Student: An arginine with a lysine close by gives this site a positively charged edge. The target is a DinB-like domain-containing protein from Granulicella, and the binder is a 63-residue minibinder.

Target sequence: MHPVLQKLQRELHDGLAGLSAEQTQTRRGPDKWNIQQIVEHLLLTYESTRLLVEGRIAKGTPTKAMPTVQQRLGQFVIVTMGRFPGGRISPVMVSPPEGTVRMMSAKELDARVAEELYPMDALFAEAERMWGPSRRCMTHGALGSMTAQQWRRFHFVHGEHHLRQILATRTVMGV

Starting binder: LKFKGILQLTSDDDFEDQYDVFLKMIENHKDYFKEHPKELDEAIAWMKEQKKLHEKRLKKLRQ

Modelled complex:
């Protein structure tokens, strides 16, 4: 797996380390996601990205879409500068389940993160093999079209943004 | 840039990609949605609205 995503996996692992299935149900405040919901949001973003790149590989062609000026600015801010804007309610497809029926421990969440990150990055590597590393492979709904490496960097910056929320929740818990 | 606005569909050329992913994610999580039909209804309503907006933009471009 590409080093930037290996670093993300290690950081998420360290941020979750030792949490029981009950402890992952803690929120840092009212109307905030609990730790499991934060991780489930990340898992849904990895799944959606994996399915997007998989579909483009199946078509055999990269996106022809080019980012707008505003989308290029967003790509620069998030991907290049590593700054993620403050949160809003996510669309339903990347919002975590509201009715989580089974609590997951750190160990189970770590396993789920690995199950999504490794296949997603394998498809990024395949897209780079097929079209070259400089070709924009598919479009992010808000940021516009990006290369596989820009997508890896996006997931790293987005993942660290939510990792800060996990760490803030641990601070509230005293663990 | 706001997170909700970041996830909106932005390209007519790639709308079908986003729609196909939506359908695949519904199928991948069908056991969850079977037990939570209100969340499924909200997801479907949202995507139908995105599809209507996309078709409206395509009609304008063809004129």
């Amino acid at each position: 797996m590409h080093p930037v995503l290996q670093k993300l996996q290690r950081e998420l692992h360290d941020g979750l380390a030792g949490l029981s299935a009950e402890q992952t149900q803690t929120r840092r405040g009212p109307d905030k996601w609990n730790i499991q919901q934060i991780v489930e949001h990340l898992l849904l973003t990895y799944e959606s990205t994996r399915l997007l790149v998989e579909g483009r590989i199946a078509k055999g062609t990269p996106t022809k879409a080019m980012p707008t000026v505003q989308q290029r600015l967003g790509q620069f801010v998030i991907v290049t500068m590593g700054r993620f804007p403050g949160g809003r309610i996510s669309p339903v497809m990347v919002s975590p389940p509201e009715g989580t029926v089974r609590m997951m421990s750190a160990k189970e969440l770590d396993a789920r993160v690995a199950e999504e990150l490794y296949p997603m990055d394998a498809l990024f590597a395949e897209a780079e093999r097929m079209w070259g590393p400089s070709r924009r492979c598919m479009t992010h709904g808000a940021l516009g079209s990006m290369t596989a490496q820009q997508w890896r960097r996006f997931h790293f910056v987005h993942g660290e943004h939510h990792l800060r929320q996990i760490l803030a929740t641990r601070t509230v818990m005293g663990v | 840039l706001k997170f909700k606005g970041i996830l909106q569909l932005t390209s007519d050329d790639d709308f079908e990609d986003q729609y196909d992913v939506f359908l695949k994610m519904i199928e991948n999580h069908k056991d969850y949605f079977k037990e939570h039909p209100k969340e499924l209804d909200e997801a479907i309503a949202w995507m139908k609205e995105q599809k209507k907006l996309h078709e409206k933009r395509l009609k304008k471009l063809r004129q």

Tutor: All structures and outcomes here are a prediction model's estimates, and none is measured. Each trial changes the binder and is compared with the best design so far.

Student: Binder Leu1, in the opening loop, has no steady target contact. What does p.Leu1Met do?

Tutor: It ranks about the same and is not kept. Met1 reaches target Leu44 and Pro97, without evident benefit.

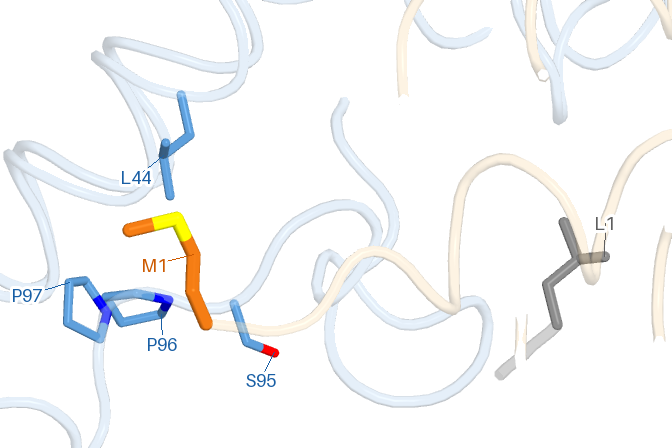
The change p.Leu1Met near target Leu44 and Pro97, with the old side chain gray, the new one orange and target residues blue. These views use one predicted model apiece and draw its polar contacts as dashes; the text counts only contacts that most of the models share.

Student: And p.Leu7Arg + p.Ser11Asn + p.Ile26Phe? Loop residue Leu7 grazes target Val94; the others make no steady contact.

Tutor: That ranks worse. Phe26 meets target Met93, but the binder shifts and its Asp14 loses a salt bridge to target Arg56. No single change can be blamed.

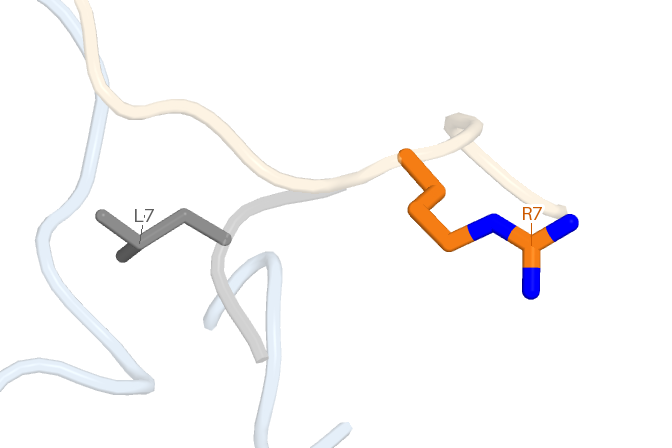
The change p.Leu7Arg, with no target residue close enough to draw.

Student: Loop residue His36 rests on target Gly99 and hydrogen-bonds to its backbone. What about p.His36Ser?

Tutor: Computed binding goes down. The binder moves and serine makes no steady contact, probably being too short to reach.

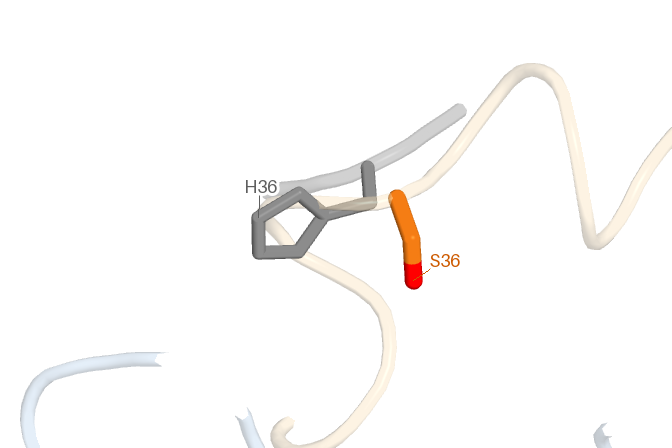
The change p.His36Ser, with no target residue in drawing range.

Student: What if the uninvolved Leu1 becomes aromatic, with p.Leu1Tyr?

Tutor: This ranks better and becomes the best design so far. Tyr1 lies against target Leu44 and Pro97, and in a shifted pose binder Lys2 pairs backbones with target Ser95. Methionine makes those contacts too, so perhaps the ring simply covers this nonpolar patch more fully.

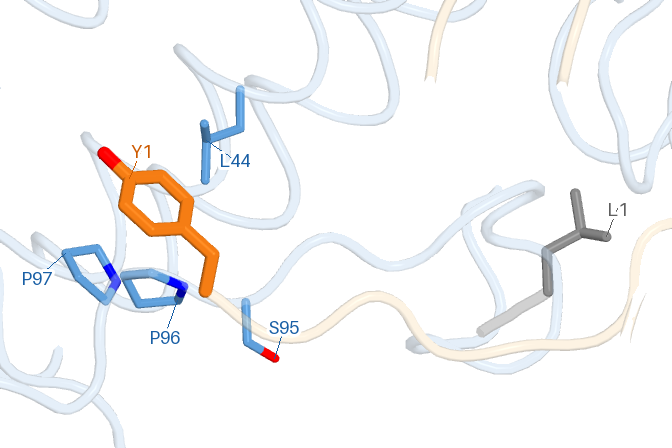
The change p.Leu1Tyr beside target Leu44 and Pro97.

Student: Glu42, in the second helix, sits near the like-charged target Glu98. How does p.Glu42Ala fare?

Tutor: It is predicted to impair binding. Ala42 has no steady contact, and the binder shifts, losing its Gln8 hydrogen bonds. Any relief from repulsion is apparently outweighed.

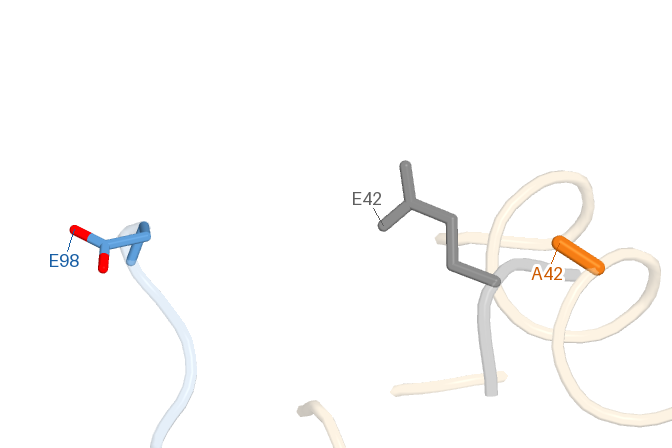
The change p.Glu42Ala near target Glu98.

Student: Take p.Phe3Val + p.Glu16Asp + p.Tyr32Lys. Strand residue Phe3 touches target Val94. In the first helix, Glu16 pairs with target Lys59, while Tyr32 rests on target Pro97 and hydrogen-bonds to the Glu98 and Gly99 backbone.

Tutor: It ranks far worse. Val3 loses contact, Asp16 hardly reaches Lys59, and Lys32 bonds instead to the backbone of target Val92, Met93 and Ser95. Binder Tyr1 also leaves its patch. Any of these changes could contribute.

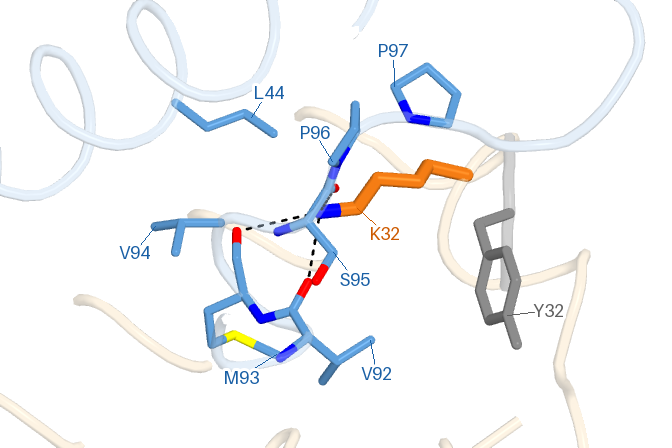
The change p.Tyr32Lys among target Val92 to Pro97.

Student: What about p.Ile6Glu + p.Asp13Glu + p.His36Asn? Ile6 brushes target Gly141, helical Asp13 pairs with target Arg56 and Lys59, and His36 now only skims target Gly99 and Thr100.

Tutor: Computed binding is about level, so none is kept. Glu6 remains marginal, Glu13 retains the Arg56 bridge, and Asn36 gives up a contact that was already faint.

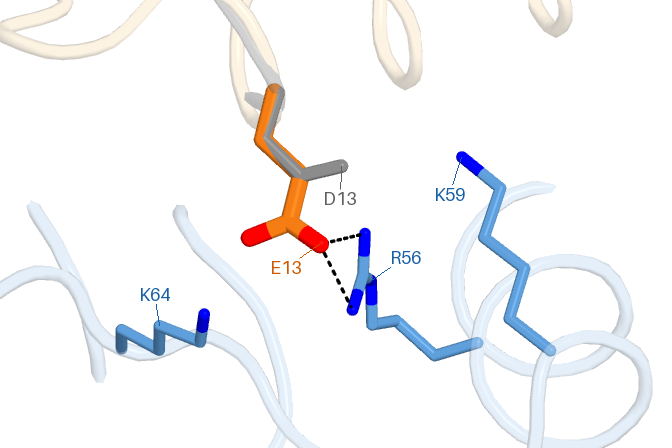
The change p.Asp13Glu beside target Arg56 and Lys59.

Student: Gln18, in the first helix, hydrogen-bonds to the backbone of target Thr139. And p.Gln18Tyr?

Tutor: It is a poorer predicted binder. Tyr18 adds contact with target Leu52 and a bond to the Gly141 backbone, but binder Gln8 and Tyr32 lose hydrogen bonds. In this setting, those losses may cancel the gain.

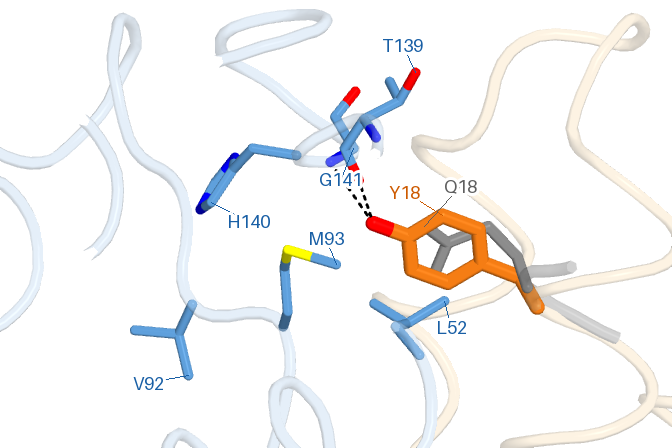
The change p.Gln18Tyr near target Leu52, Thr139 and Gly141.

Student: Consider p.Gln8Met + p.Glu16Asp + p.Met25Leu. The Gln8 backbone bonds to target Gln71 and Gly141, Glu16 pairs with target Lys59, and helical Met25 lies on target Leu44, Glu47 and Ser48.

Tutor: Together they are predicted to destabilize the complex. Met8 and Asp16 lose contact, and Leu25 trades Leu44 for target Leu51. Their separate effects are unknown.

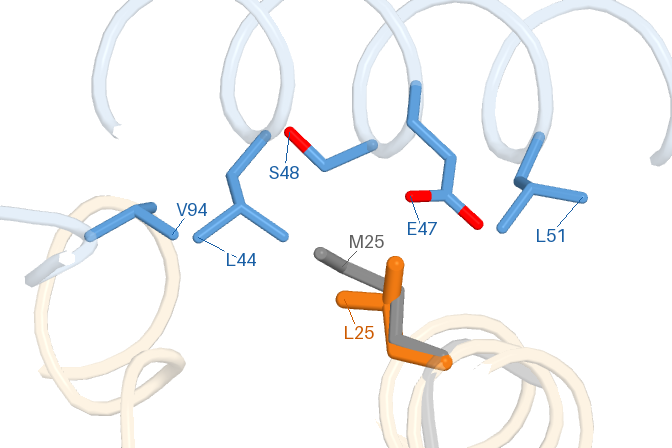
The change p.Met25Leu against target Leu44, Glu47, Ser48 and Leu51.

Student: Does p.Gln8Ser alone affect those bonds to Gln71 and Gly141?

Tutor: It ranks worse. Ser8 only brushes Gly141, and binder Asp13 and Glu16 lose their bridges to target Lys59. Gln8 bonds through its backbone, so the side chain's influence is presumably indirect.

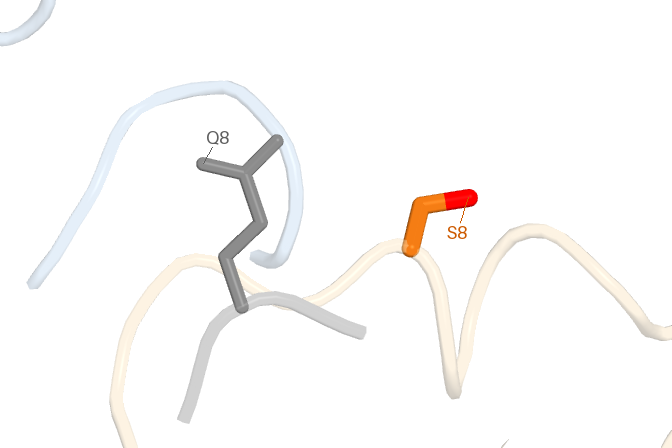
The change p.Gln8Ser, with no target residue near enough to show.

Student: Tyr1 covers target Leu44 and Pro97. How about another ring, p.Tyr1His?

Tutor: Computed binding falls. The pose shifts and His1 merely grazes target Ser95. A smaller, more polar ring probably suits that patch poorly.

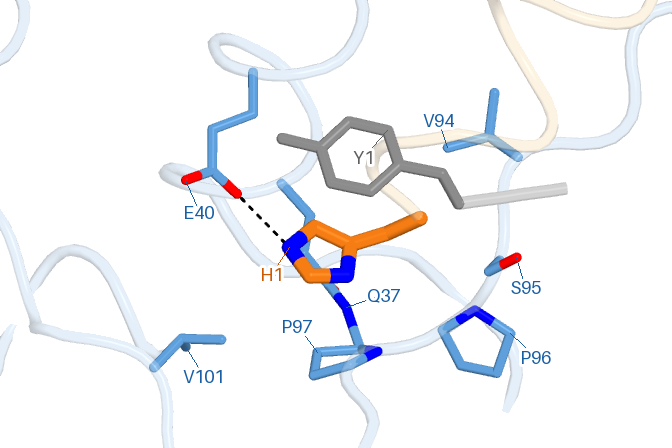
The change p.Tyr1His near target Val94, Ser95 and Pro97.

Student: Loop residue Thr10 lightly touches target Ala65 and Thr68. What follows from p.Thr10Met?

Tutor: It is predicted to impair binding. Met10 finds no steady partner, and the binder moves, losing its Gln8 bonds. Such faint original contacts don't explain why.

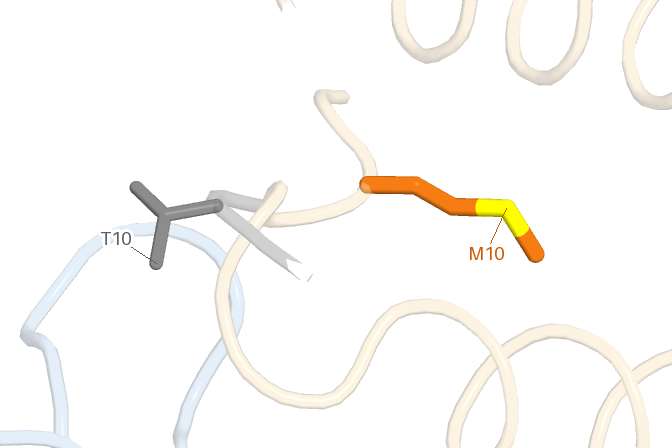
The change p.Thr10Met, with no target residue close enough to appear.

Student: Strand residue Lys2 pairs backbones with target Ser95 and forms a salt bridge with target Glu98. What of p.Lys2His?

Tutor: It ranks worse. His2 keeps the backbone pairing but replaces the salt bridge with a hydrogen bond, plausibly because histidine is mostly uncharged.

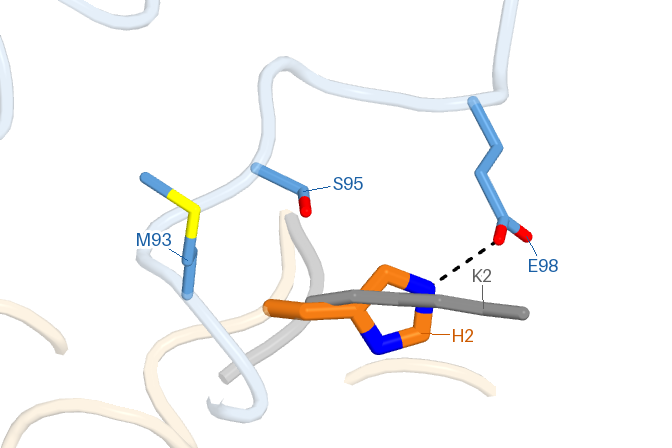
The change p.Lys2His beside target Ser95 and Glu98.

Student: And p.Tyr32Leu, where the tyrosine lies on target Pro97 and Gly99 and bonds to that loop's backbone?

Tutor: Computed binding drops sharply. Leu32 still touches Pro97, but the hydrogen bonds go, the pose shifts, and binder Tyr1 and Lys2 lose contacts. Tyrosine's ring and hydroxyl probably help position this end of the interface.

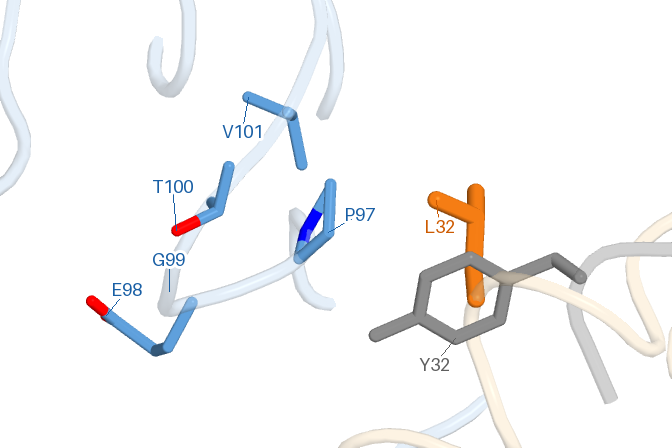
The change p.Tyr32Leu along target Pro97 to Val101.

Student: What about p.Tyr1Leu + p.Ile6Glu + p.Gln18Tyr? Tyr1 covers target Leu44 and Pro97, Ile6 skims target Gly141, and Gln18 bonds to target Thr139.

Tutor: This is predicted to stabilize the complex and is carried forward. Leu1 now meets target Leu44 and Val94, while Glu6 stays peripheral. Tyr18 sits against target Leu52, Thr139 and Gly141, bonding to the backbone of the latter pair. Since p.Gln18Tyr alone ranks worse, the benefit seems to depend on context, and no single change earns the credit.

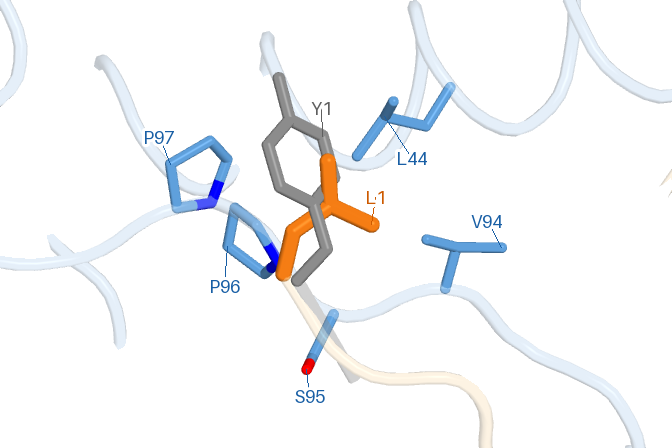
The change p.Tyr1Leu near target Leu44, Val94 and Pro97.

Student: With Leu1 on target Leu44 and Val94, what does p.Leu1Ile do?

Tutor: The ranking barely moves, so leucine stays. Ile1 touches Leu44 and target Pro97, apparently an equivalent nonpolar fit.

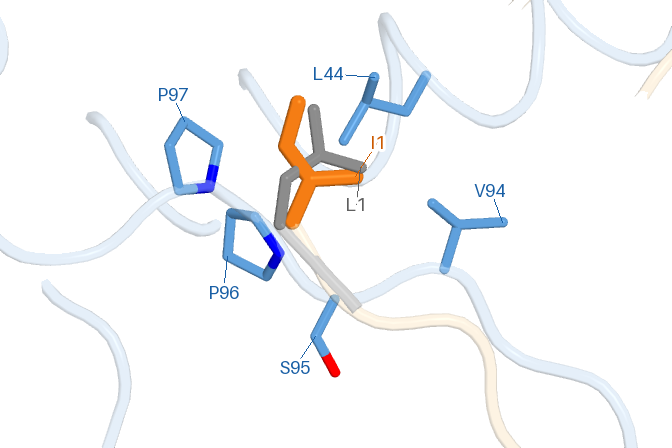
The change p.Leu1Ile beside target Leu44, Val94 and Pro97.

Student: And p.Leu1Met + p.Gln8Met + p.His36Asn? Leu1 holds that same patch, Gln8 contacts target Gln71, Gly141 and Ala142, and His36 grazes target Thr100.

Tutor: Predicted binding is much the same, and none is adopted. Met1 keeps leucine's contacts and Asn36 remains marginal. Met8 preserves the Gly141 backbone bond this time, which may explain why it is tolerated.

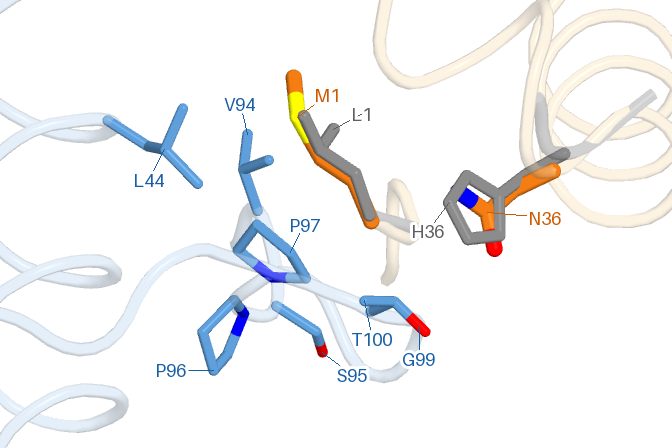
The changes p.Leu1Met + p.His36Asn, with target Leu44, Val94, Gly99 and Thr100.

Student: How does p.Phe3Leu + p.Asp14Asn + p.Glu16Thr fare? Phe3 rests on target Val94, helical Asp14 pairs with target Arg56 and bonds to Thr63 and Thr139, and Glu16 pairs with target Lys59.

Tutor: It ranks worse. Leu3 makes only light contact, Asn14 keeps the threonine bonds but loses its salt bridge, and Thr16 scarcely reaches Lys59. Removing negative charge beside a positive patch is a plausible cause, though Leu3 may share the blame.

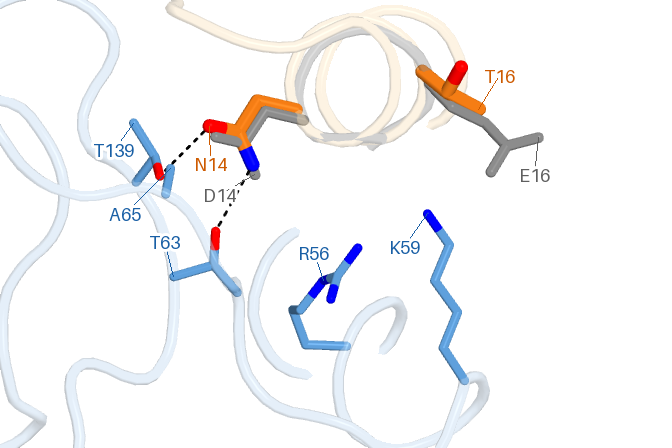
The changes p.Asp14Asn + p.Glu16Thr near target Arg56, Lys59, Thr63 and Thr139.

Student: Which design ranks best overall?

Tutor: The one from p.Tyr1Leu + p.Ile6Glu + p.Gln18Tyr. With leucine restored, it differs from the start only by p.Ile6Glu + p.Gln18Tyr, yet ranks far better and has a confidently predicted interface.

Final binder: LKFKGELQLTSDDDFEDYYDVFLKMIENHKDYFKEHPKELDEAIAWMKEQKKLHEKRLKKLRQ

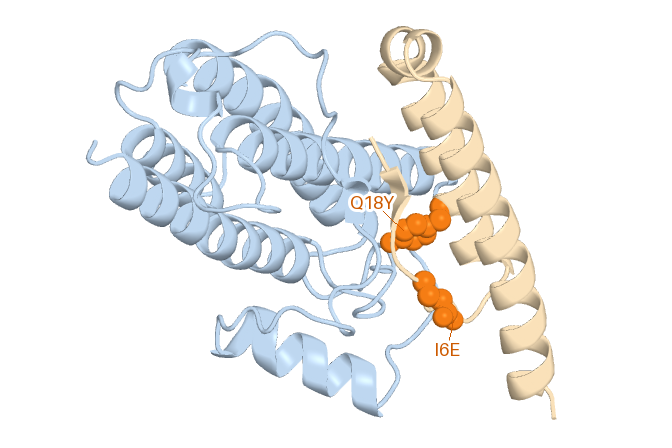
The whole final complex, with the target pale blue, the binder pale orange and side chains that differ from the start as orange spheres.

Student: So what does this target want from a binder?

Tutor: The predictions favor acidic side chains at binder positions 13, 14, 16 and 17, facing target Arg56 and Lys59. Nonpolar binder Val21 and Met25 cover the target helix running from Leu44 to Leu52, while binder Asn28 and His29 hydrogen-bond to target Glu47, though none of these is tested alone.

They also favor a short binder strand paired with target Met93 and Ser95, with lysine at position 2, Phe3 on target Val94, and a sizable hydrophobic residue at position 1 by target Leu44. Binder Tyr32 against target Pro97 looks especially important. Binder Tyr18 fits between target Leu52 and the Thr139 loop, but is favored only alongside Leu1 and Glu6.

They argue against replacing Tyr32, histidine at positions 1 or 2, serine at 8 or 36, methionine at 10, alanine at 42 and, less certainly, stripping charge from the acidic patch.